Side-chain replacements in a nanobody modelled against a Microcoleus crystallin-related protein

Target, a beta/gamma crystallin-related protein from unclassified Microcoleus, possibly a single domain of it: MPPASPVTPIPVVAELYSAVNYGGRKLIIFEDVDNLGTYSAYDNLTSSVKVFAGPNYTPGDKIRLYDTFSGSGAYIELEPGEYPDLAKSHTFANKTSSTRFIKA

Starting nanobody (VHH): QVQLQESGGGLVQPGGSLRLSCAASGSVSNIVFMGWYRQAPGKQREQVATIDRYGYTYYADSVKGRFTISRDNAKNTVYLQMNSLKPEDTAVYYCNAIIRLGKGVATDSWGQGTQVTVSS

Here is the predicted structure of the unmutated complex.
């Protein structure tokens, strides 16, 4: 479980993985991301996710994963927890282009 | 890219001490956290201690008061001083670094691990 970034007050921290069961390439997300493609072409790769409560967590806080850049298009919302296979649980593997943190 | 090299593991009697070192090389200016994790046989890897670039530290409850993490910025090296060692501290200890890629986005790097064995 990674520590929360001390420079940004965040409700949750997300680990994005490019393969199921937390395999493949990993990104750790501390803030909203408009374009995952800027991080070694990570656009449309997210297959599993871990979400952790951050320092400012309040129940109901979540990360939103969008299928289009800049927080647009279809999305799913994930509260703190483990999501080993987004294809099976949310029909949302290899679709994520941007993220938003959502306060409850 | 950041490479991590651990050293300092070994065999020690209960109550003894060891000091682990983790030297970072490569693109080290983007490291925002370094730390130690451990994994005993048949168990999941667990966080032991971390230190950020401002010197703030975290310790797992099981090691508080016995282990101390510190760093030498000139050498890009973190240390884990392990005192009052117990058989339950036996594990492979892994160094970890969290590397900033951009605002609010990071990745991590891991060392190869160093064995610590606490036994009579």
């Amino acid at each position: 479980m990674p520590p929360a970034s001390p420079v940004t007050p965040i409700p949750v921290v997300a680990e994005l993985y490019s393969a199921v069961n937390y395999g493949g390439r990993k990104l750790i997300i501390f803030e909203d991301v408009d374009n995952l493609g800027t991080y070694s072409a990570y656009d449309n790769l997210t297959s599993s996710v871990k979400v952790f409560a951050g320092p400012n967590y309040t129940p109901g806080d979540k990360i939103r994963l969008y299928d289009t850049f800049s927080g647009s298009g279809a999305y799913i919302e994930l509260e703190p927890g483990e999501y080993p296979d987004l294809a099976k649980s949310h029909t949302f593997a290899n679709k994520t282009s941007s993220t938003r943190f959502i306060k409850a | 890219q950041v490479q991590l090299q651990e050293s300092g593991g070994g065999l020690v009697q209960p109550g003894g001490s060891l000091r682990l070192s983790c030297a970072a090389s490569g693109s080290v200016s983007n490291i925002v956290f370094m730390g130690w994790y451990r994994q005993a046989p048949g168990k999941q890897r667990e966080q032991v201690a971390t230190i950020d670039r401002y010197g703030y530290t975290y310790y797992a409850d099981s090691v508080k008061g016995r282990f101390t993490i510190s760093r030498d910025n000139a050498k890009n090296t973190v240390y884990l001083q392990m005192n009052s060692l117990k058989p339950e501290d036996t594990a492979v200890y892994y160094c970890n670094a969290i590397i900033r890629l951009g605002k609010g986005v990071a990745t991590d790097s891991w060392g190869q691990g160093t064995q610590v064995t606490v036994s009579s």

The starting site centres on the target strand Leu27–Ile29 and the following loop residues, Phe30 and Glu31. The binder's CDR3 runs alongside, with Gly104 and Ala106 forming backbone hydrogen bonds and Val105 resting on target Leu27, Ile29 and Tyr39. Binder Lys103 and Asp108 form salt bridges with target Glu31 and Lys26, respectively, while Phe33 of CDR1 lies against target Ser5 and Pro6. Numbering is sequential along each chain, not by an antibody scheme. All structures and effects on binding described here are computed, not measured.

The mutant p.Asp52Tyr + p.Arg53His + p.Gly104Tyr gives a large predicted loss relative to the starting design. No reliable binding arrangement emerges. CDR2 residues 52 and 53 have no stable contacts to lose, whereas Gly104 bonds to the backbone of target Phe30 and Glu31. An aromatic ring may fit poorly at such close range, although the replacements cannot be judged separately.

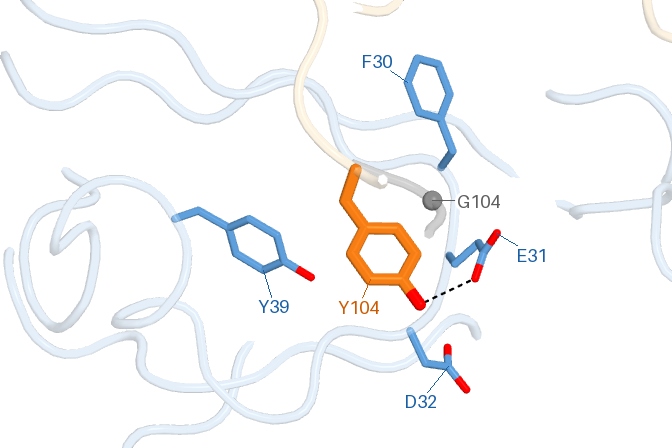
Binder p.Gly104Tyr near target Phe30, Glu31 and Tyr39, with the old side chain gray, the new one orange and target residues blue. Only one of the repeated predictions is pictured each time, with dashes for its possible hydrogen bonds; a bond that most other predictions lack is treated as absent in the text.

With p.Phe33Pro + p.Tyr54His + p.Val105Thr, the predicted loss is large. The model cannot place this nanobody with confidence. Proline removes the ring that lies on target Ser5 and Pro6, and threonine brings a hydroxyl to the largely nonpolar patch of Leu27, Ile29 and Tyr39. Either could be costly; binder Tyr54 has no lasting contact in the starting complex.

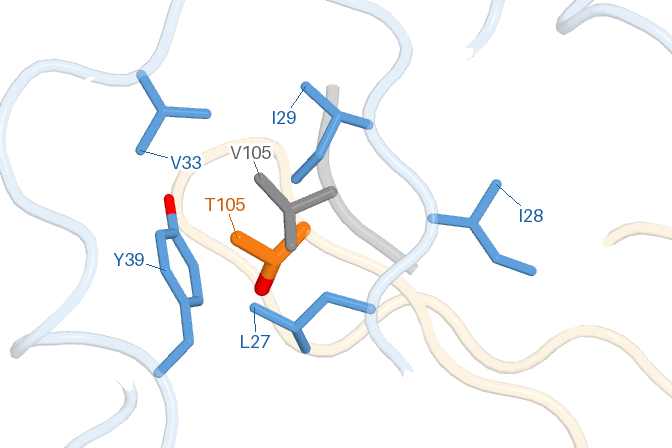
Binder p.Val105Thr, laid onto the earlier design's pose, near target Leu27, Ile29 and Tyr39.

The pair p.Asn30Arg + p.Ala106Gly yields a predicted gain and becomes the best design so far. Neither residue at CDR1 position 30 holds the target, and Gly106 keeps the backbone bond to target Ile28, but the nanobody shifts. Binder Val32 reaches target Phe30, and Phe33 settles on Ile10 and Val13. In exchange, binder Lys103, Thr107 and Asp108 give up some contact with target Glu31 and Lys26. Removing the alanine methyl may permit this more hydrophobic seating.

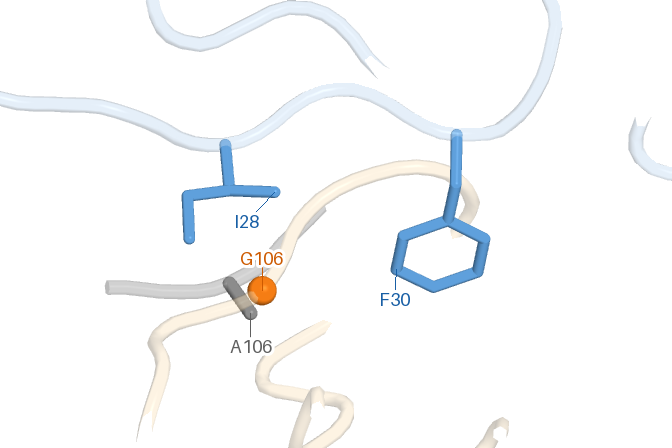
Binder p.Ala106Gly beside target Ile28 and Phe30.

For p.Tyr54Gly + p.Val105Phe, predicted binding is essentially unchanged from the best design so far. Glycine nearly abolishes the contact that Tyr54 now makes with target Val7. Phe105 retains target Leu27 and Tyr39 but not Ile29, and binder Tyr58 picks up Pro55. Position 105 appears to have room for a larger nonpolar group. Neither replacement is kept.

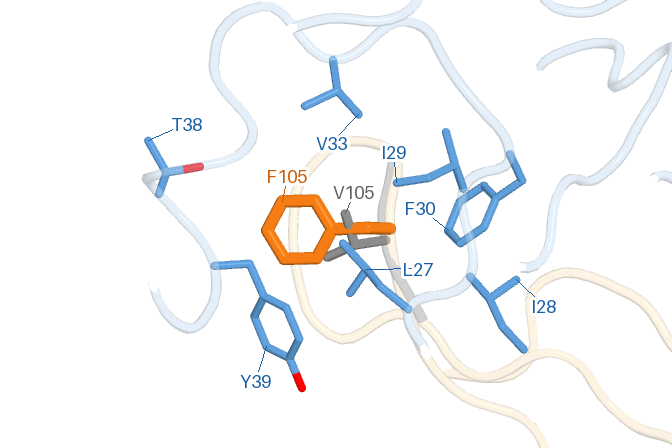
Binder p.Val105Phe among target Leu27, Ile29, Val33 and Tyr39.

Combining p.Asp52Pro + p.Tyr56Phe brings a large predicted loss. Pro52 still meets target Pro55, but Phe56 only grazes Pro55 and Asn56 and leaves Pro3, all of which the tyrosine covers. Binder Tyr54 also loses target Val7 and Val105 loses Ile29, despite new contacts from Gln47 and Tyr58. Proline may distort CDR2, though its effect is not separated from that of the missing hydroxyl.

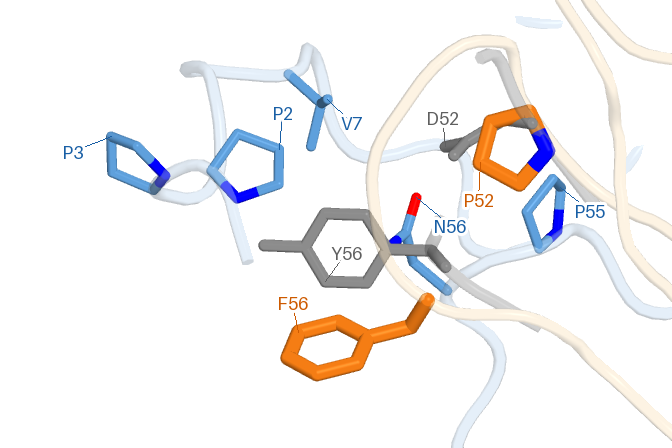
Binder p.Asp52Pro + p.Tyr56Phe near target Pro3, Val7, Pro55 and Asn56.

The mutant p.Tyr56Ile + p.Ile98Val + p.Val105Ile shows no clear predicted change and is set aside. Ile56 keeps only target Pro55, while the shorter Val98 in CDR3 still reaches Ile28 and Phe30. Ile105 adds target Val33 to the partners of valine. These nonpolar exchanges may be individually mild or may offset one another.

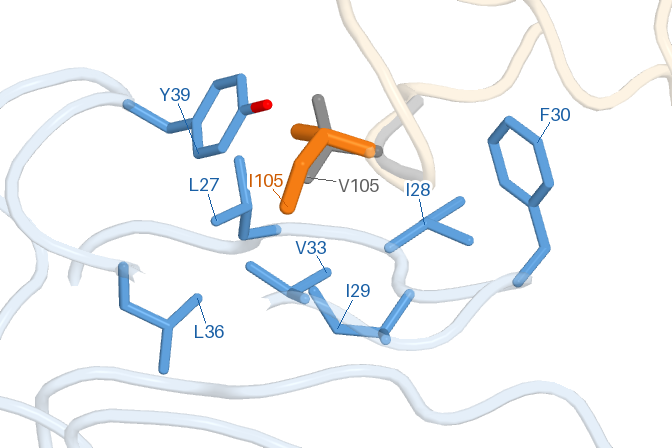
Binder p.Val105Ile among target Leu27, Ile29, Val33 and Tyr39.

Introducing p.Arg30Asn + p.Val105Ile leaves predicted binding about level, and the best design so far stands. Ile105 meets the same target residues as valine, and position 30 remains without a stable partner. Since restoring asparagine costs nothing evident here, the earlier gain more probably comes from Gly106.

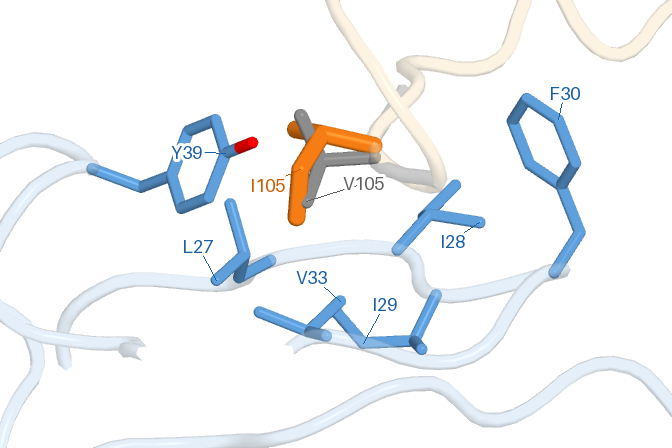
Binder p.Val105Ile beside target Leu27, Ile29 and Tyr39.

From p.Tyr54Arg + p.Thr57Ile + p.Gly104Asp comes a predicted loss. Arg54 merely brushes target Pro6 and Val7, while Ile57 gains a backbone bond with Pro55. Asp104 contacts target Glu31, Val33 and Tyr39 and hydrogen-bonds to the tyrosine, but the backbone bond to Glu31 disappears, as does the contact of binder Val105 with Ile29. Added contacts may not repay a disturbed backbone pairing, particularly with a carboxylate beside a glutamate.

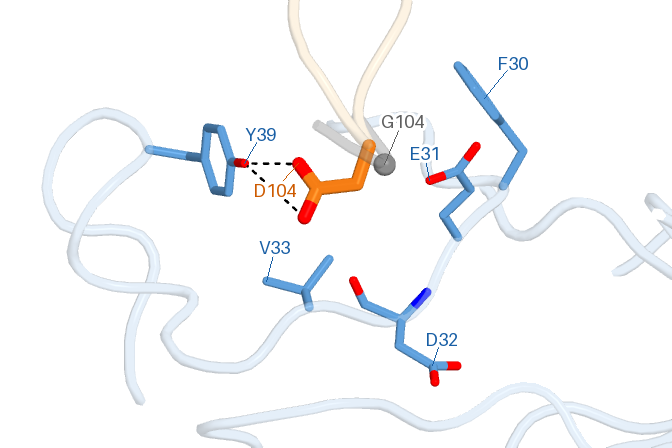
Binder p.Gly104Asp near target Phe30, Glu31, Val33 and Tyr39.

The combination p.Gly55Asp + p.Ile98Lys + p.Gly104Pro registers a predicted loss. Binder position 55 stays clear of the target. Lys98 trades packing on target Ile28 for a salt bridge with Glu15. Pro104, which lacks an amide hydrogen, keeps the bond with target Phe30 but loses that to Glu31, and Val105 again leaves Ile29. The resemblance to Asp104 suggests that a side chain here interferes whether or not it is charged.

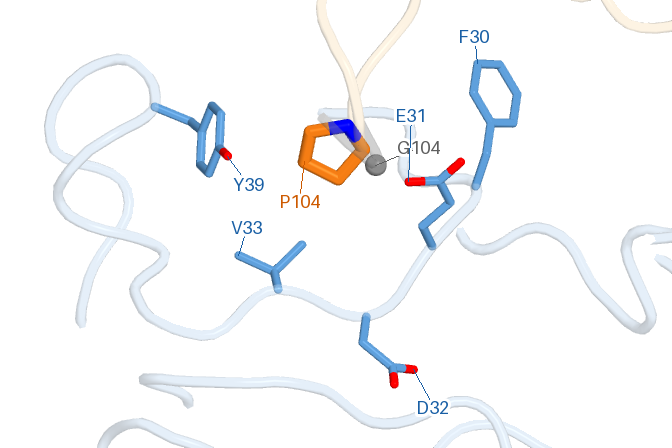
Binder p.Gly104Pro near target Phe30, Glu31, Val33 and Tyr39.

For p.Tyr58Val + p.Lys103Leu + p.Asp108Ile, the outcome is a large predicted loss. Val58 touches target Pro55 in place of Ala53 and Tyr57, and neighbouring binder Tyr56 loses Pro55 and Asn56. Leu103 preserves a backbone bond to target Tyr39. Ile108 stays on Ile28 and removes a like-charge approach to Glu15, but forfeits the Lys26 salt bridge; binder Ile98 also leaves Ile28. Loosening of CDR2 after removal of the ring at 58 is one possible cause.

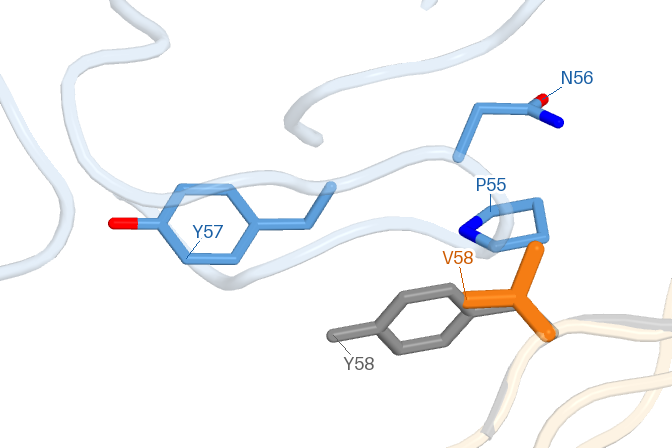
Binder p.Tyr58Val near target Pro55, Asn56 and Tyr57, with the old binder laid onto the new pose.

The pair p.Phe33His + p.Gly104Asn produces a large predicted loss. Its position on the target is too uncertain to assign contacts. Histidine is more polar than the phenylalanine lying on target Ile10, Val13 and Pro55, and asparagine adds bulk where glycine bonds to Phe30 and Glu31. Both replacements are plausible contributors.

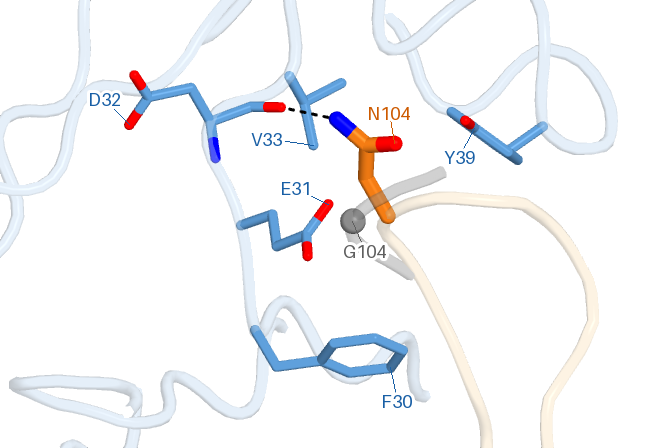
Binder p.Gly104Asn near target Phe30, Glu31, Val33 and Tyr39.

With p.Tyr56Gln + p.Thr57Val, the prediction hardly moves, and the mutant is not retained. Gln56 loses target Pro3 but lies on Pro55 and hydrogen-bonds to Asn56. Val57, like threonine, scarcely reaches Pro55. Together with the Ile56 mutant, this suggests that position 56 needs no aromatic ring or phenolic hydroxyl, making Pro52 the likelier source of the earlier CDR2 loss.

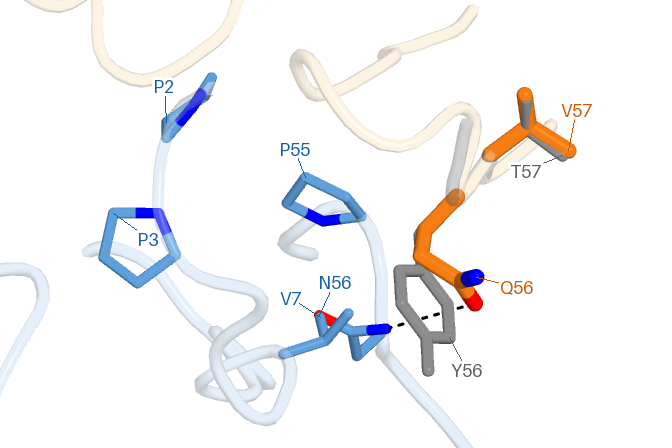
Binder p.Tyr56Gln + p.Thr57Val near target Pro3, Pro55 and Asn56.

The mutant p.Thr57Asn + p.Gly106Ser incurs a large predicted loss. Asn57 gives up only a marginal contact, and Ser106 keeps the backbone bond to target Ile28, yet the nanobody moves. Binder Val32 leaves target Phe30, Phe33 returns from Ile10 and Val13 to Ser5, and the starting contacts of Lys103 and Thr107 reappear. Serine thus resembles alanine, supporting the inference that even a small side chain at 106 obstructs the more hydrophobic seating.

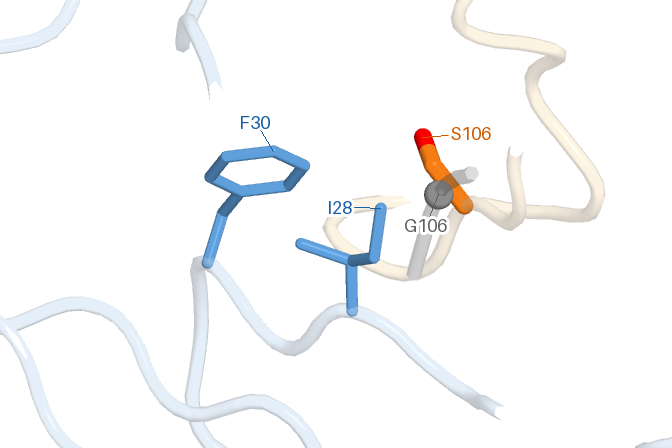
Binder p.Gly106Ser beside target Ile28 and Phe30.

The set p.Asp52Ser + p.Thr57Leu + p.Thr107Asn is neutral in the prediction and is not carried forward. Ser52 lies on target Pro55 as aspartate does, while positions 57 and 107 remain at the fringe, near Pro55 and Ile28 respectively. New contacts of binder Gln44 with target Glu82 and of Gln47 with Ala53 bring no evident benefit. The charge at 52 seems dispensable.

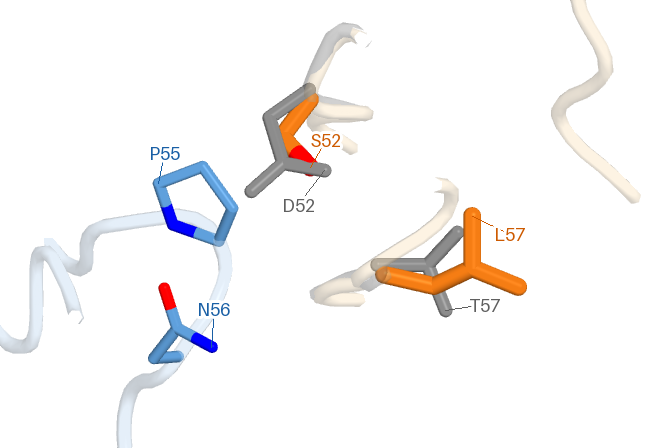
Binder p.Asp52Ser + p.Thr57Leu near target Pro55 and Asn56.

Pairing p.Tyr58Phe + p.Ile98Lys results in a predicted loss. Phe58 keeps target Ala53 and Tyr57 and adds Pro55, so its contacts offer no obvious explanation. Lys98 again forms a salt bridge with target Glu15, this time losing Phe30. Both lysine mutants give up part of the Ile28–Phe30 surface, which may be a poor setting for a charged residue, although neither isolates that replacement.

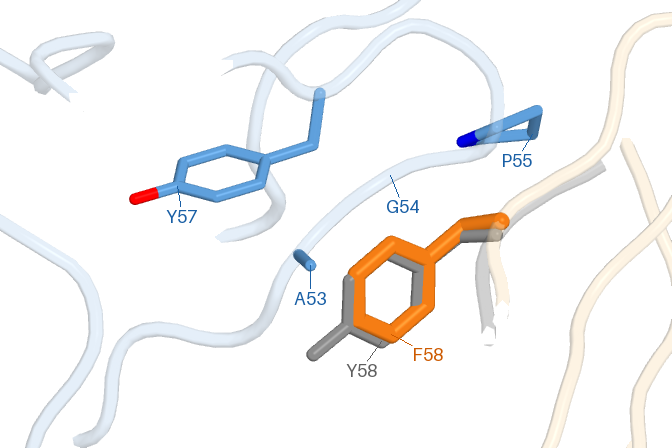
Binder p.Tyr58Phe near target Ala53, Pro55 and Tyr57.

The mutant p.Ile98Leu + p.Val105Ile + p.Asp108Phe delivers a predicted gain and becomes the best design so far. Leu98 holds target Phe30 but releases Ile28, and Ile105 holds Leu27 and Tyr39 but releases Ile29. Phe108 spreads over target Val13, Glu15 and Ile28, giving up the Lys26 salt bridge and removing the negative charge near Glu15. This broader packing may explain the gain, especially as earlier Ile105 mutants are neutral, but Leu98 could also contribute.

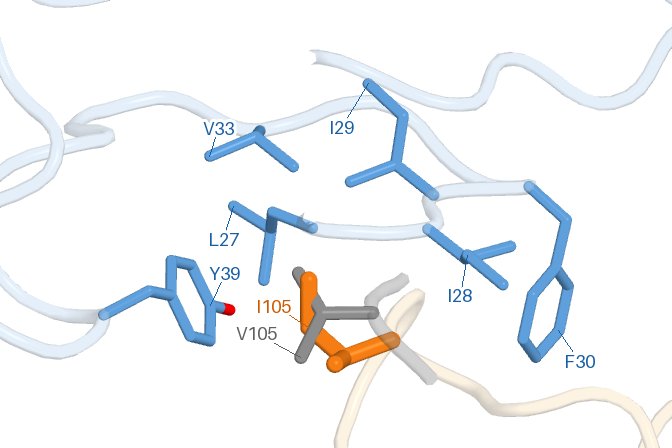
Binder p.Val105Ile among target Leu27, Ile29, Val33 and Tyr39.

The best design overall carries p.Asn30Arg + p.Ile98Leu + p.Val105Ile + p.Ala106Gly + p.Asp108Phe. It shows a large predicted gain over the start, with a confidently modelled interface.

Final sequence: QVQLQESGGGLVQPGGSLRLSCAASGSVSRIVFMGWYRQAPGKQREQVATIDRYGYTYYADSVKGRFTISRDNAKNTVYLQMNSLKPEDTAVYYCNALIRLGKGIGTFSWGQGTQVTVSS

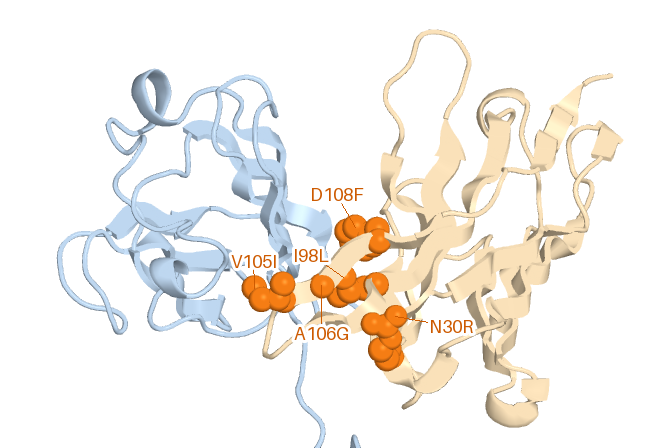
The whole final complex, with the target pale blue, the binder pale orange and side chains that differ from the start as orange spheres.

Against this target, the predictions favor a CDR3 that pairs closely with the backbone at Ile28, Phe30 and Glu31, with glycine at binder positions 104 and 106. Around that pairing they favor nonpolar side chains: phenylalanine at 33 over target Ile10, Val13 and Pro55, an aliphatic residue at 98 against Phe30, and valine, isoleucine or phenylalanine at 105 against Leu27 and Tyr39. Phenylalanine at 108, alongside Leu98, covers target Val13, Glu15 and Ile28. Binder Val32 and Arg100 also rest on target Phe30, the arginine forming a salt bridge with Glu31, though neither is varied here.

On the other flank, binder Tyr58 lies on target Ala53 and Tyr57 and appears worth keeping, with framework Tyr37 and Gln47 on Phe52 and Ala53, respectively. Binder positions 30, 54, 56, 57 and 107 appear more permissive. The predictions disfavor side chains at 104 and 106, proline at 33 or 52, histidine at 33, lysine at 98 and threonine at 105, with the caveat that each is assessed only in combination with other replacements.